The nanobody covered a largely nonpolar surface of the ribonuclease VapC from an unclassified Microbacterium, formed by two helical segments and the loops that follow them. Structures and effects on binding were all predicted by computation, and none was measured in an experiment.

Target sequence: MIVIDVNVLVAAFRQDHPHHEIAHTWLGQALGGFDDVVIPDAVWTGFLRIVTLRGAFAVPSTLDEASDFIRVVVAAPAYLTAAPFTESATRLVALCQESDSTGNLVPDAYIASVALGYDCPVATFDRDFRRFDGVRVVTPST

Starting nanobody sequence: QVQLVETGGGLVQPGGSLRLSCTASGFTSDFPNATWYRQAPGKQRELVAVINDAFDVINYTDSVRGRFTISRDNTKNMVYLQMNSLKPEDTAVYYCNVNKNDSWGQGTQVTVSS

The predicted pose of the binder on its target:
Amino acid sequence: MIVIDVNVLVAAFRQDHPHHEIAHTWLGQALGGFDDVVIPDAVWTGFLRIVTLRGAFAVPSTLDEASDFIRVVVAAPAYLTAAPFTESATRLVALCQESDSTGNLVPDAYIASVALGYDCPVATFDRDFRRFDGVRVVTPST
Amino acid sequence: QVQLVETGGGLVQPGGSLRLSCTASGFTSDFPNATWYRQAPGKQRELVAVINDAFDVINYTDSVRGRFTISRDNTKNMVYLQMNSLKPEDTAVYYCNVNKNDSWGQGTQVTVSS
């Protein structure tokens, strides 16, 4: 079981991303594997915002392009939507307090909280996930 | 609604071969992901093989790797499972699925016995 960060989905989707080849291959192997691949709804919200955002890329993605990618990912047998955890809001705030995570780091704390709830690693290219005690990190690689 | 029909099962001796077919109908869009599952008596349904054209992925559970081959014909909405070097432990009802559909077909019985 592994939780997927937004930047892995963005890299796997955008052919112009520096990590595209690695992320696309890695994500495909994970989705075709036999362990659950957890993608919380909040991660999808972050994905859609980033890939369609004017100024983030030279040519923003269309909603149709992003929808086709989401449809392919969620159709995989390994795909799992995260279930709500008991007291998830309180656990999120406690994790933010323990790691001094505010502002732009709060979405990372949420993803970390989901991974802790499942007792599984996070797949990410972001080194900032090391700030969360007890969170294991997997960086997509060949 | 999506309908899945599995065919090609039967009784075969150990070391024999069978080719399973899955017809998928009622789709409103293509299905880049197709899978085979099997369920032996008294056991849970287990994943056997995966094909995902969107990621160029083909994968198998370890017990069938090198003996089974998943393939598909998108022009006919067909999914296949070629089963070679069959063993008694392959005895099960085999089910296909496409795009993680909630409905299952009736499956096709494979029995490997001397």

Residues were numbered sequentially along each chain, not by an antibody scheme. In the starting model, binder F55 in CDR2 lay against target H24, L27, G28, L31 and V72, and framework residues L47 and T61 rested on target F34. Binder N33, N59 and K100 formed hydrogen bonds to the backbone of target A75, G32 and Y79, respectively. All substitutions were in the binder, and each mutant was built from and compared with the running best, initially the starting design.

## Mutant 1: F55Y

With F55Y in CDR2, predicted affinity fell sharply. The phenylalanine had nestled among target H24, L27, G28, L31 and V72, whereas the tyrosine mutant could not be placed reliably on the target. This mostly nonpolar site probably offered neither room nor a hydrogen-bonding partner for the added hydroxyl.

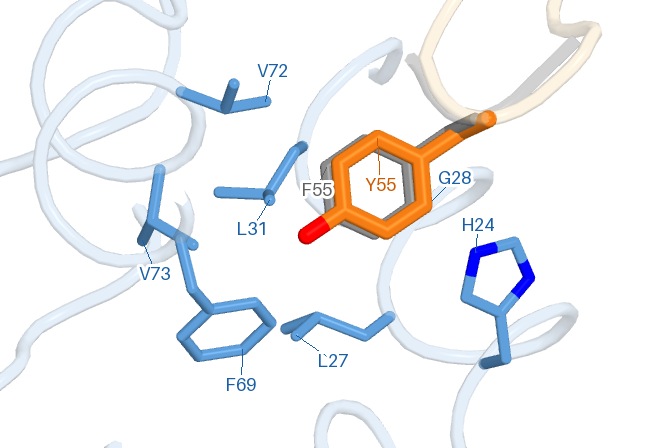
F55Y near target H24, L27, G28, L31 and V72, with the old side chain gray, the new one orange and target residues blue. These views use one predicted model apiece and draw its polar contacts as dashes; the discussion ignores those that don't recur across predictions.

## Mutant 2: N52L

N52L, also in CDR2, raised predicted affinity. The asparagine had only grazed target V72, but leucine settled against target L31, G32 and A76, and binder V50 gained contact with target G32. A hydrocarbon side chain presumably suited this nonpolar patch better than an amide. This mutant became the running best.

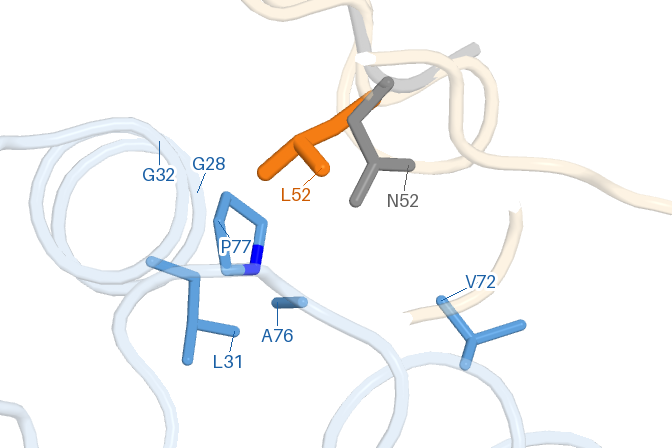
N52L with target L31, G32, V72 and A76.

## Mutant 3: P32D+N33T+T35S+K100T

P32D+N33T+T35S+K100T left predicted affinity essentially unchanged. In CDR1, D32 formed a salt bridge with target R71, T33 traded a hydrogen bond for packing on target A75 and P77, and S35 all but lost target P77. In CDR3, T100 bonded to the backbone of target A75 instead of Y79. Gains and losses may have cancelled, and the substitutions were not kept.

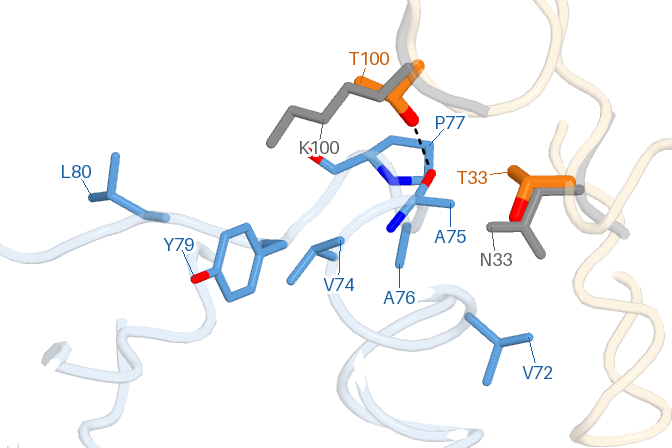
K100T and N33T with target A75, P77 and Y79.

## Mutant 4: P32Y

Predicted affinity rose with P32Y in CDR1. Proline had touched target V72, yet the tyrosine made no persistent contact. Instead, binder F31 gained contact with target R71, and binder D30 formed a salt bridge with that arginine while approaching the like-charged target D68. The benefit may therefore have come from reshaping the loop. P32Y joined the running best.

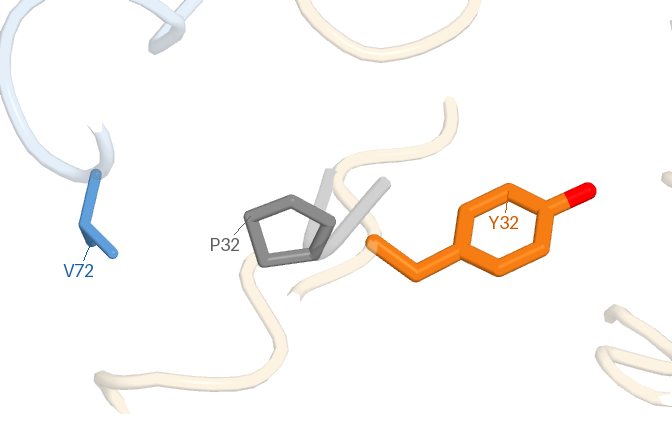
P32Y beside target V72.

## Mutant 5: F31L+N33A+T35L+N59G

F31L+N33A+T35L+N59G produced a large fall in predicted affinity. Binder L31 lost the phenylalanine's contacts with target R71, V72 and A75, while L35 still met target P77. Binder A33 and G59 gave up hydrogen bonds to the backbone of target A75 and G32, and the salt bridge from binder D30 disappeared. No single substitution could be blamed.

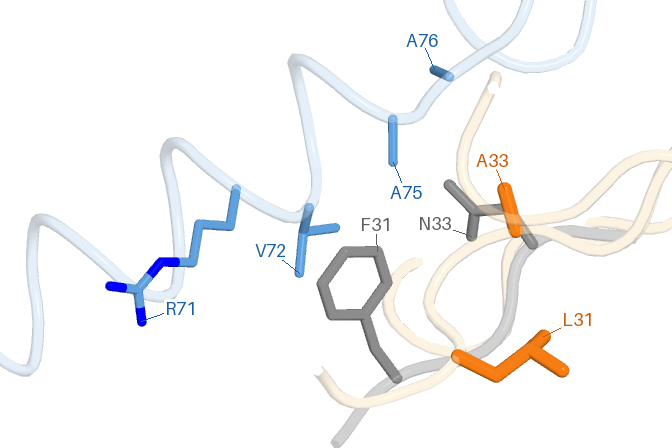
F31L and N33A with target R71, V72 and A75.

## Mutant 6: F31I

After F31I in CDR1, predicted affinity held steady. Isoleucine lost the ring's contacts with target R71, V72 and A75, and binder D30 lost its salt bridge, while binder Y32 gained contact with target V72. Neither the ring nor the salt bridge thus appeared essential. The running best retained F31.

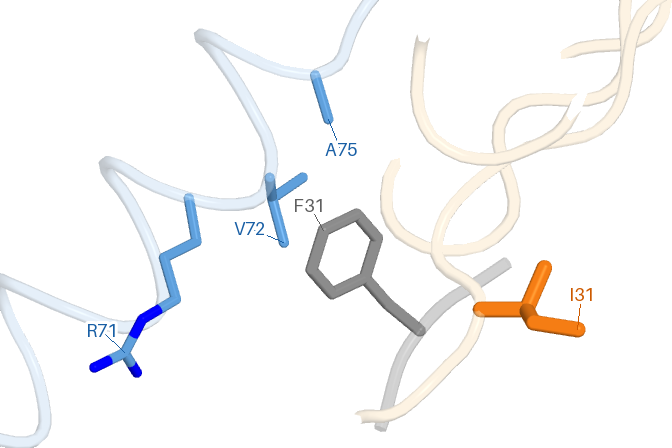
F31I with target R71, V72 and A75.

## Mutant 7: N99A

N99A in CDR3 lowered predicted affinity steeply. Asparagine had rested on target A75, which alanine scarcely reached, and binder F31 also lost that contact. The D30 salt bridge vanished too, but mutant 6 had tolerated this. Poorer coverage of target A75 may have contributed, although the contacts did not fully explain so large a fall.

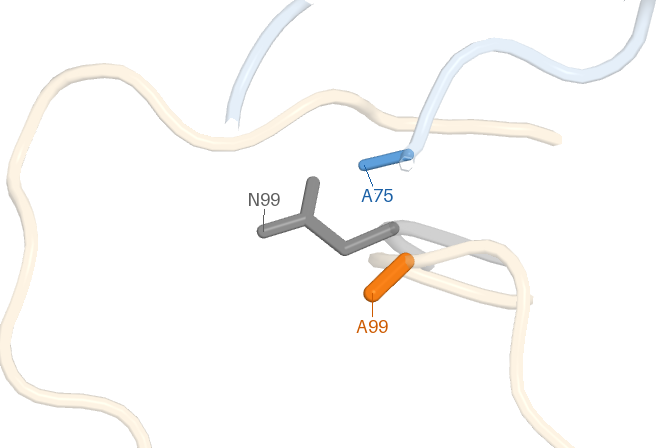
N99A beside target A75.

## Mutant 8: N33A+A34M+D53T+N101D

For N33A+A34M+D53T+N101D, predicted affinity rose. Binder A33 replaced a hydrogen bond to target A75 with nonpolar contact, while positions 34, 53 and 101 had no lasting target contact before or after. Binder Y32 now lay on target R71, V72 and A75, as binder D30 and F31 released the arginine. CDR1 may have been seated better, but no individual substitution could be credited. All four entered the running best.

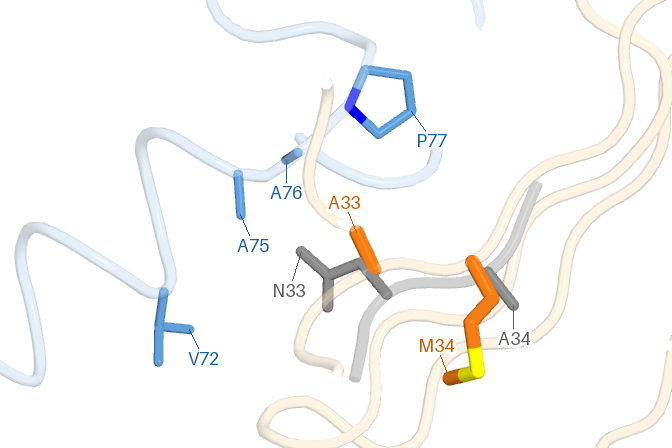
N33A and A34M with target V72, A75, A76 and P77.

## Mutant 9: Y32V+A33S+M34A+L52N

Predicted affinity dropped markedly with Y32V+A33S+M34A+L52N. Binder V32 kept only target V72, S33 still touched target A75, and position 34 remained out of contact. N52 gave up target L31 and G32 and only brushed A76, while binder F55 lost target L27. Thinner packing in both CDR1 and CDR2 was a plausible cause.

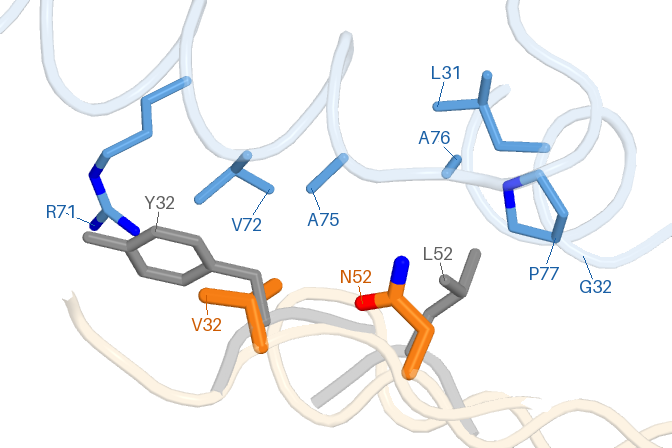
Y32V and L52N with target L31, G32, R71, V72, A75 and A76.

## Mutant 10: Y32R+L52D+A54Y+F55T

Y32R+L52D+A54Y+F55T caused predicted affinity to fall heavily. No dependable binding mode emerged, so new contacts could not be assigned. The substitutions put a positive charge near target R71, a carboxylate at the nonpolar patch by target L31 and a bulky ring beside target V72, and removed the F55 ring. Any of these could have been harmful.

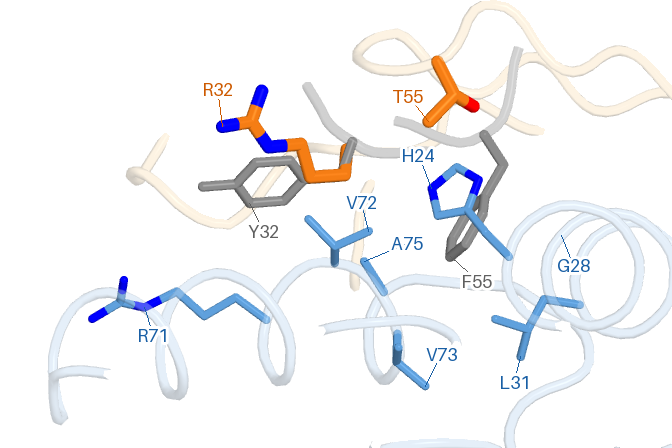
F55T and Y32R, laid onto the earlier design's pose, with target H24, L31, R71, V72 and A75.

## Mutant 11: Y32W+L52Y+A54P+V57F

With Y32W+L52Y+A54P+V57F, the fall in predicted affinity was large. The position of the binder became uncertain. Binder L52 and V57 had lain against target G32 and G28, where the helix backbone is exposed and may have left little room for rings. Proline could also have distorted CDR2, and the effect of tryptophan could not be separated.

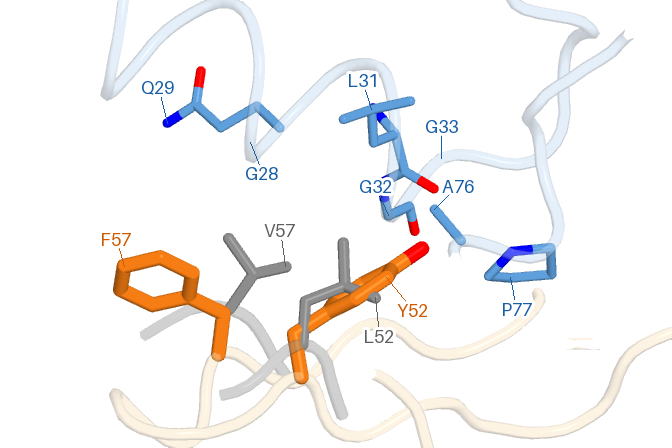
L52Y and V57F, laid onto the earlier design's pose, with target G28, L31, G32 and A76.

## Mutant 12: Y32F

Y32F in CDR1 made no appreciable difference to predicted affinity. Phenylalanine covered target R71, V72 and A75 just as tyrosine had, suggesting that the hydroxyl contributed little. Tyrosine stayed in the running best.

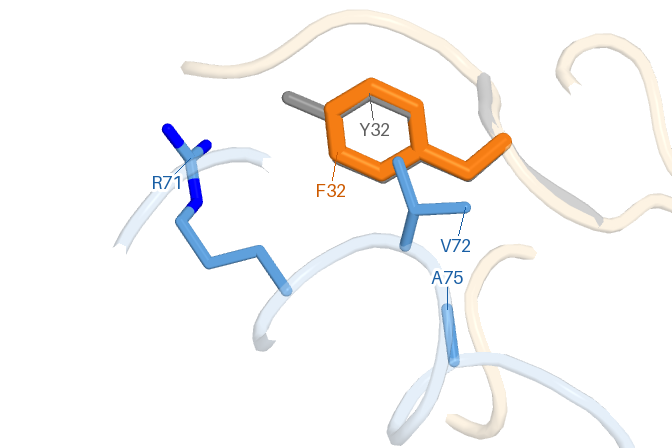
Y32F with target R71, V72 and A75.

## Mutant 13: Y32V

Predicted affinity was likewise about the same with Y32V. Valine retained target V72 but not R71 or A75, and binder N99 lost its contact with target A75. A ring was apparently dispensable here, consistent with the gain in mutant 4 having come from replacing proline. Valine was not adopted, and by itself did not account for mutant 9.

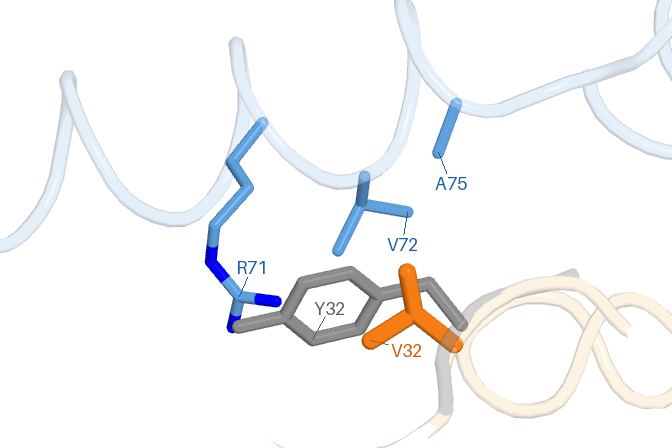
Y32V with target R71, V72 and A75.

## Mutant 14: V50L

V50L in CDR2 neither raised nor lowered predicted affinity noticeably. Valine had touched target G32 and P77, and leucine kept only G32. The position seemed to accept either aliphatic side chain, and the running best kept valine.

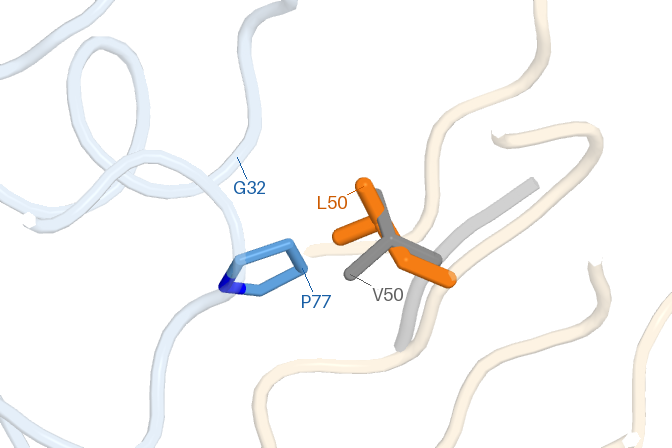
V50L with target G32 and P77.

## Mutant 15: V50A+L52K+F55N+V57S

V50A+L52K+F55N+V57S sent predicted affinity sharply down. The original CDR2 side chains had formed a nonpolar face over target H24, L27, G28, L31 and G32, and their smaller or more polar replacements yielded no trustworthy model of the complex. Loss of that face was the likely cause, though individual effects were unresolved.

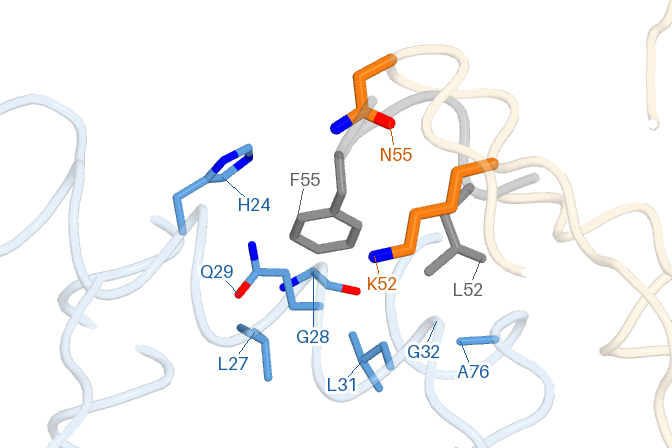
L52K and F55N, laid onto the earlier design's pose, with target H24, L27, G28, L31, G32 and A76.

## Mutant 16: A33M

A steep fall in predicted affinity followed A33M in CDR1. Methionine extended beyond target A75 to A76 and P77, but binder T35, L52 and N99 lost their contacts with target P77, G32 and A75, respectively. The long side chain probably displaced its neighbours at a site that had accommodated asparagine, threonine and alanine.

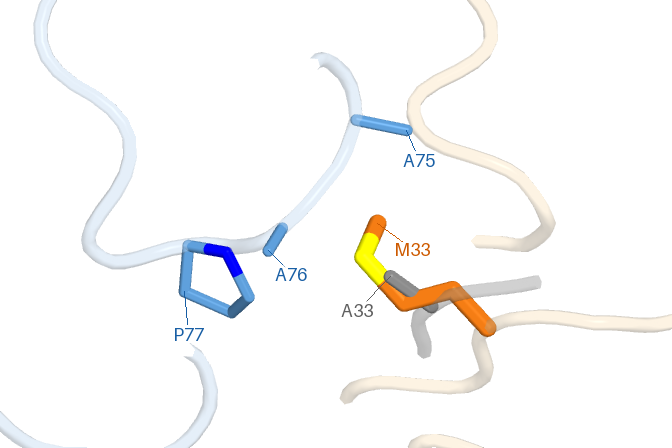
A33M with target A75, A76 and P77.

## Mutant 17: L52N

On its own, L52N lowered predicted affinity. Asparagine lost target L31 and G32 and hardly met A76, while binder A33 and F55 lost target A75 and L27. This mirrored mutant 2 and supported a need for nonpolar packing here. The fall was smaller than in mutant 9, implying that the other substitutions had added to that loss.

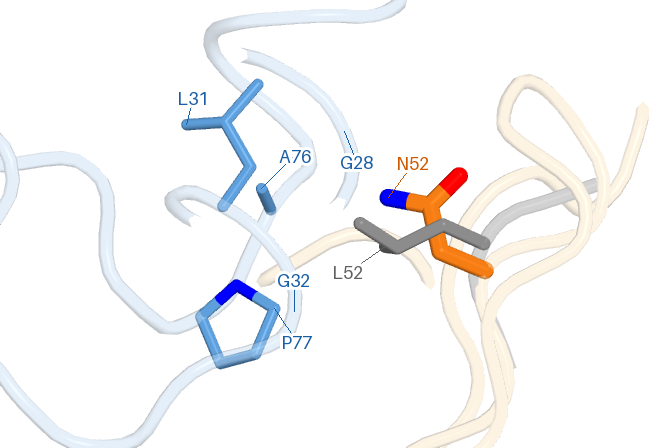
L52N with target L31, G32 and A76.

## Mutant 18: N59Y

Predicted affinity fell substantially with N59Y in CDR2. Tyrosine spread over target G32, G33 and F34 but forfeited the hydrogen bond to the G32 backbone, and binder V50 lost contact with that glycine. Broader packing apparently did not replace the polar bond, which had also been absent with glycine in mutant 5.

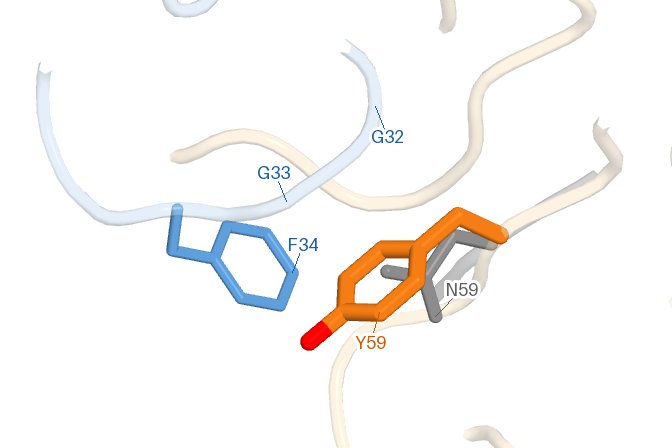
N59Y with target G32, G33 and F34.

## Final design and preferences of the target

The best design overall was mutant 8, which carried P32Y+N33A+A34M+N52L+D53T+N101D relative to the start. Its predicted affinity was far higher than that of the starting design, and its interface was modelled with confidence.

Final sequence: QVQLVETGGGLVQPGGSLRLSCTASGFTSDFYAMTWYRQAPGKQRELVAVILTAFDVINYTDSVRGRFTISRDNTKNMVYLQMNSLKPEDTAVYYCNVNKDDSWGQGTQVTVSS

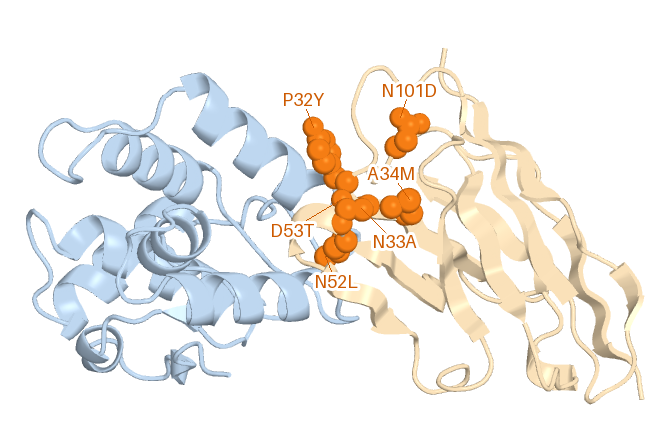
The whole final complex, with the target pale blue, the binder pale orange and side chains that differ from the start as orange spheres.

The predictions favored a closely fitting, nonpolar CDR2 face, with phenylalanine at binder position 55 among target H24, L27, G28, L31 and V72, and leucine at 52 against target L31, G32 and A76. Valine or leucine served at 50. Asparagine was preferred at 59, where it bonded to the backbone of target G32, and at 99, beside target A75. In CDR1, position 33 suited a short side chain, while 32 did better with tyrosine than proline and later accepted phenylalanine or valine. Binder K100 bonded to the backbone of target P77 and Y79, and framework L47 and T61 covered target F34, although none was tested alone.

The predictions argued against tyrosine at binder position 55 or 59, asparagine at 52, methionine at 33, alanine at 99, and combinations that made CDR2 much more polar or bulky. A salt bridge to target R71 appeared optional, and extra contacts did not help when they came at the expense of neighbouring packing or a hydrogen bond to the target backbone.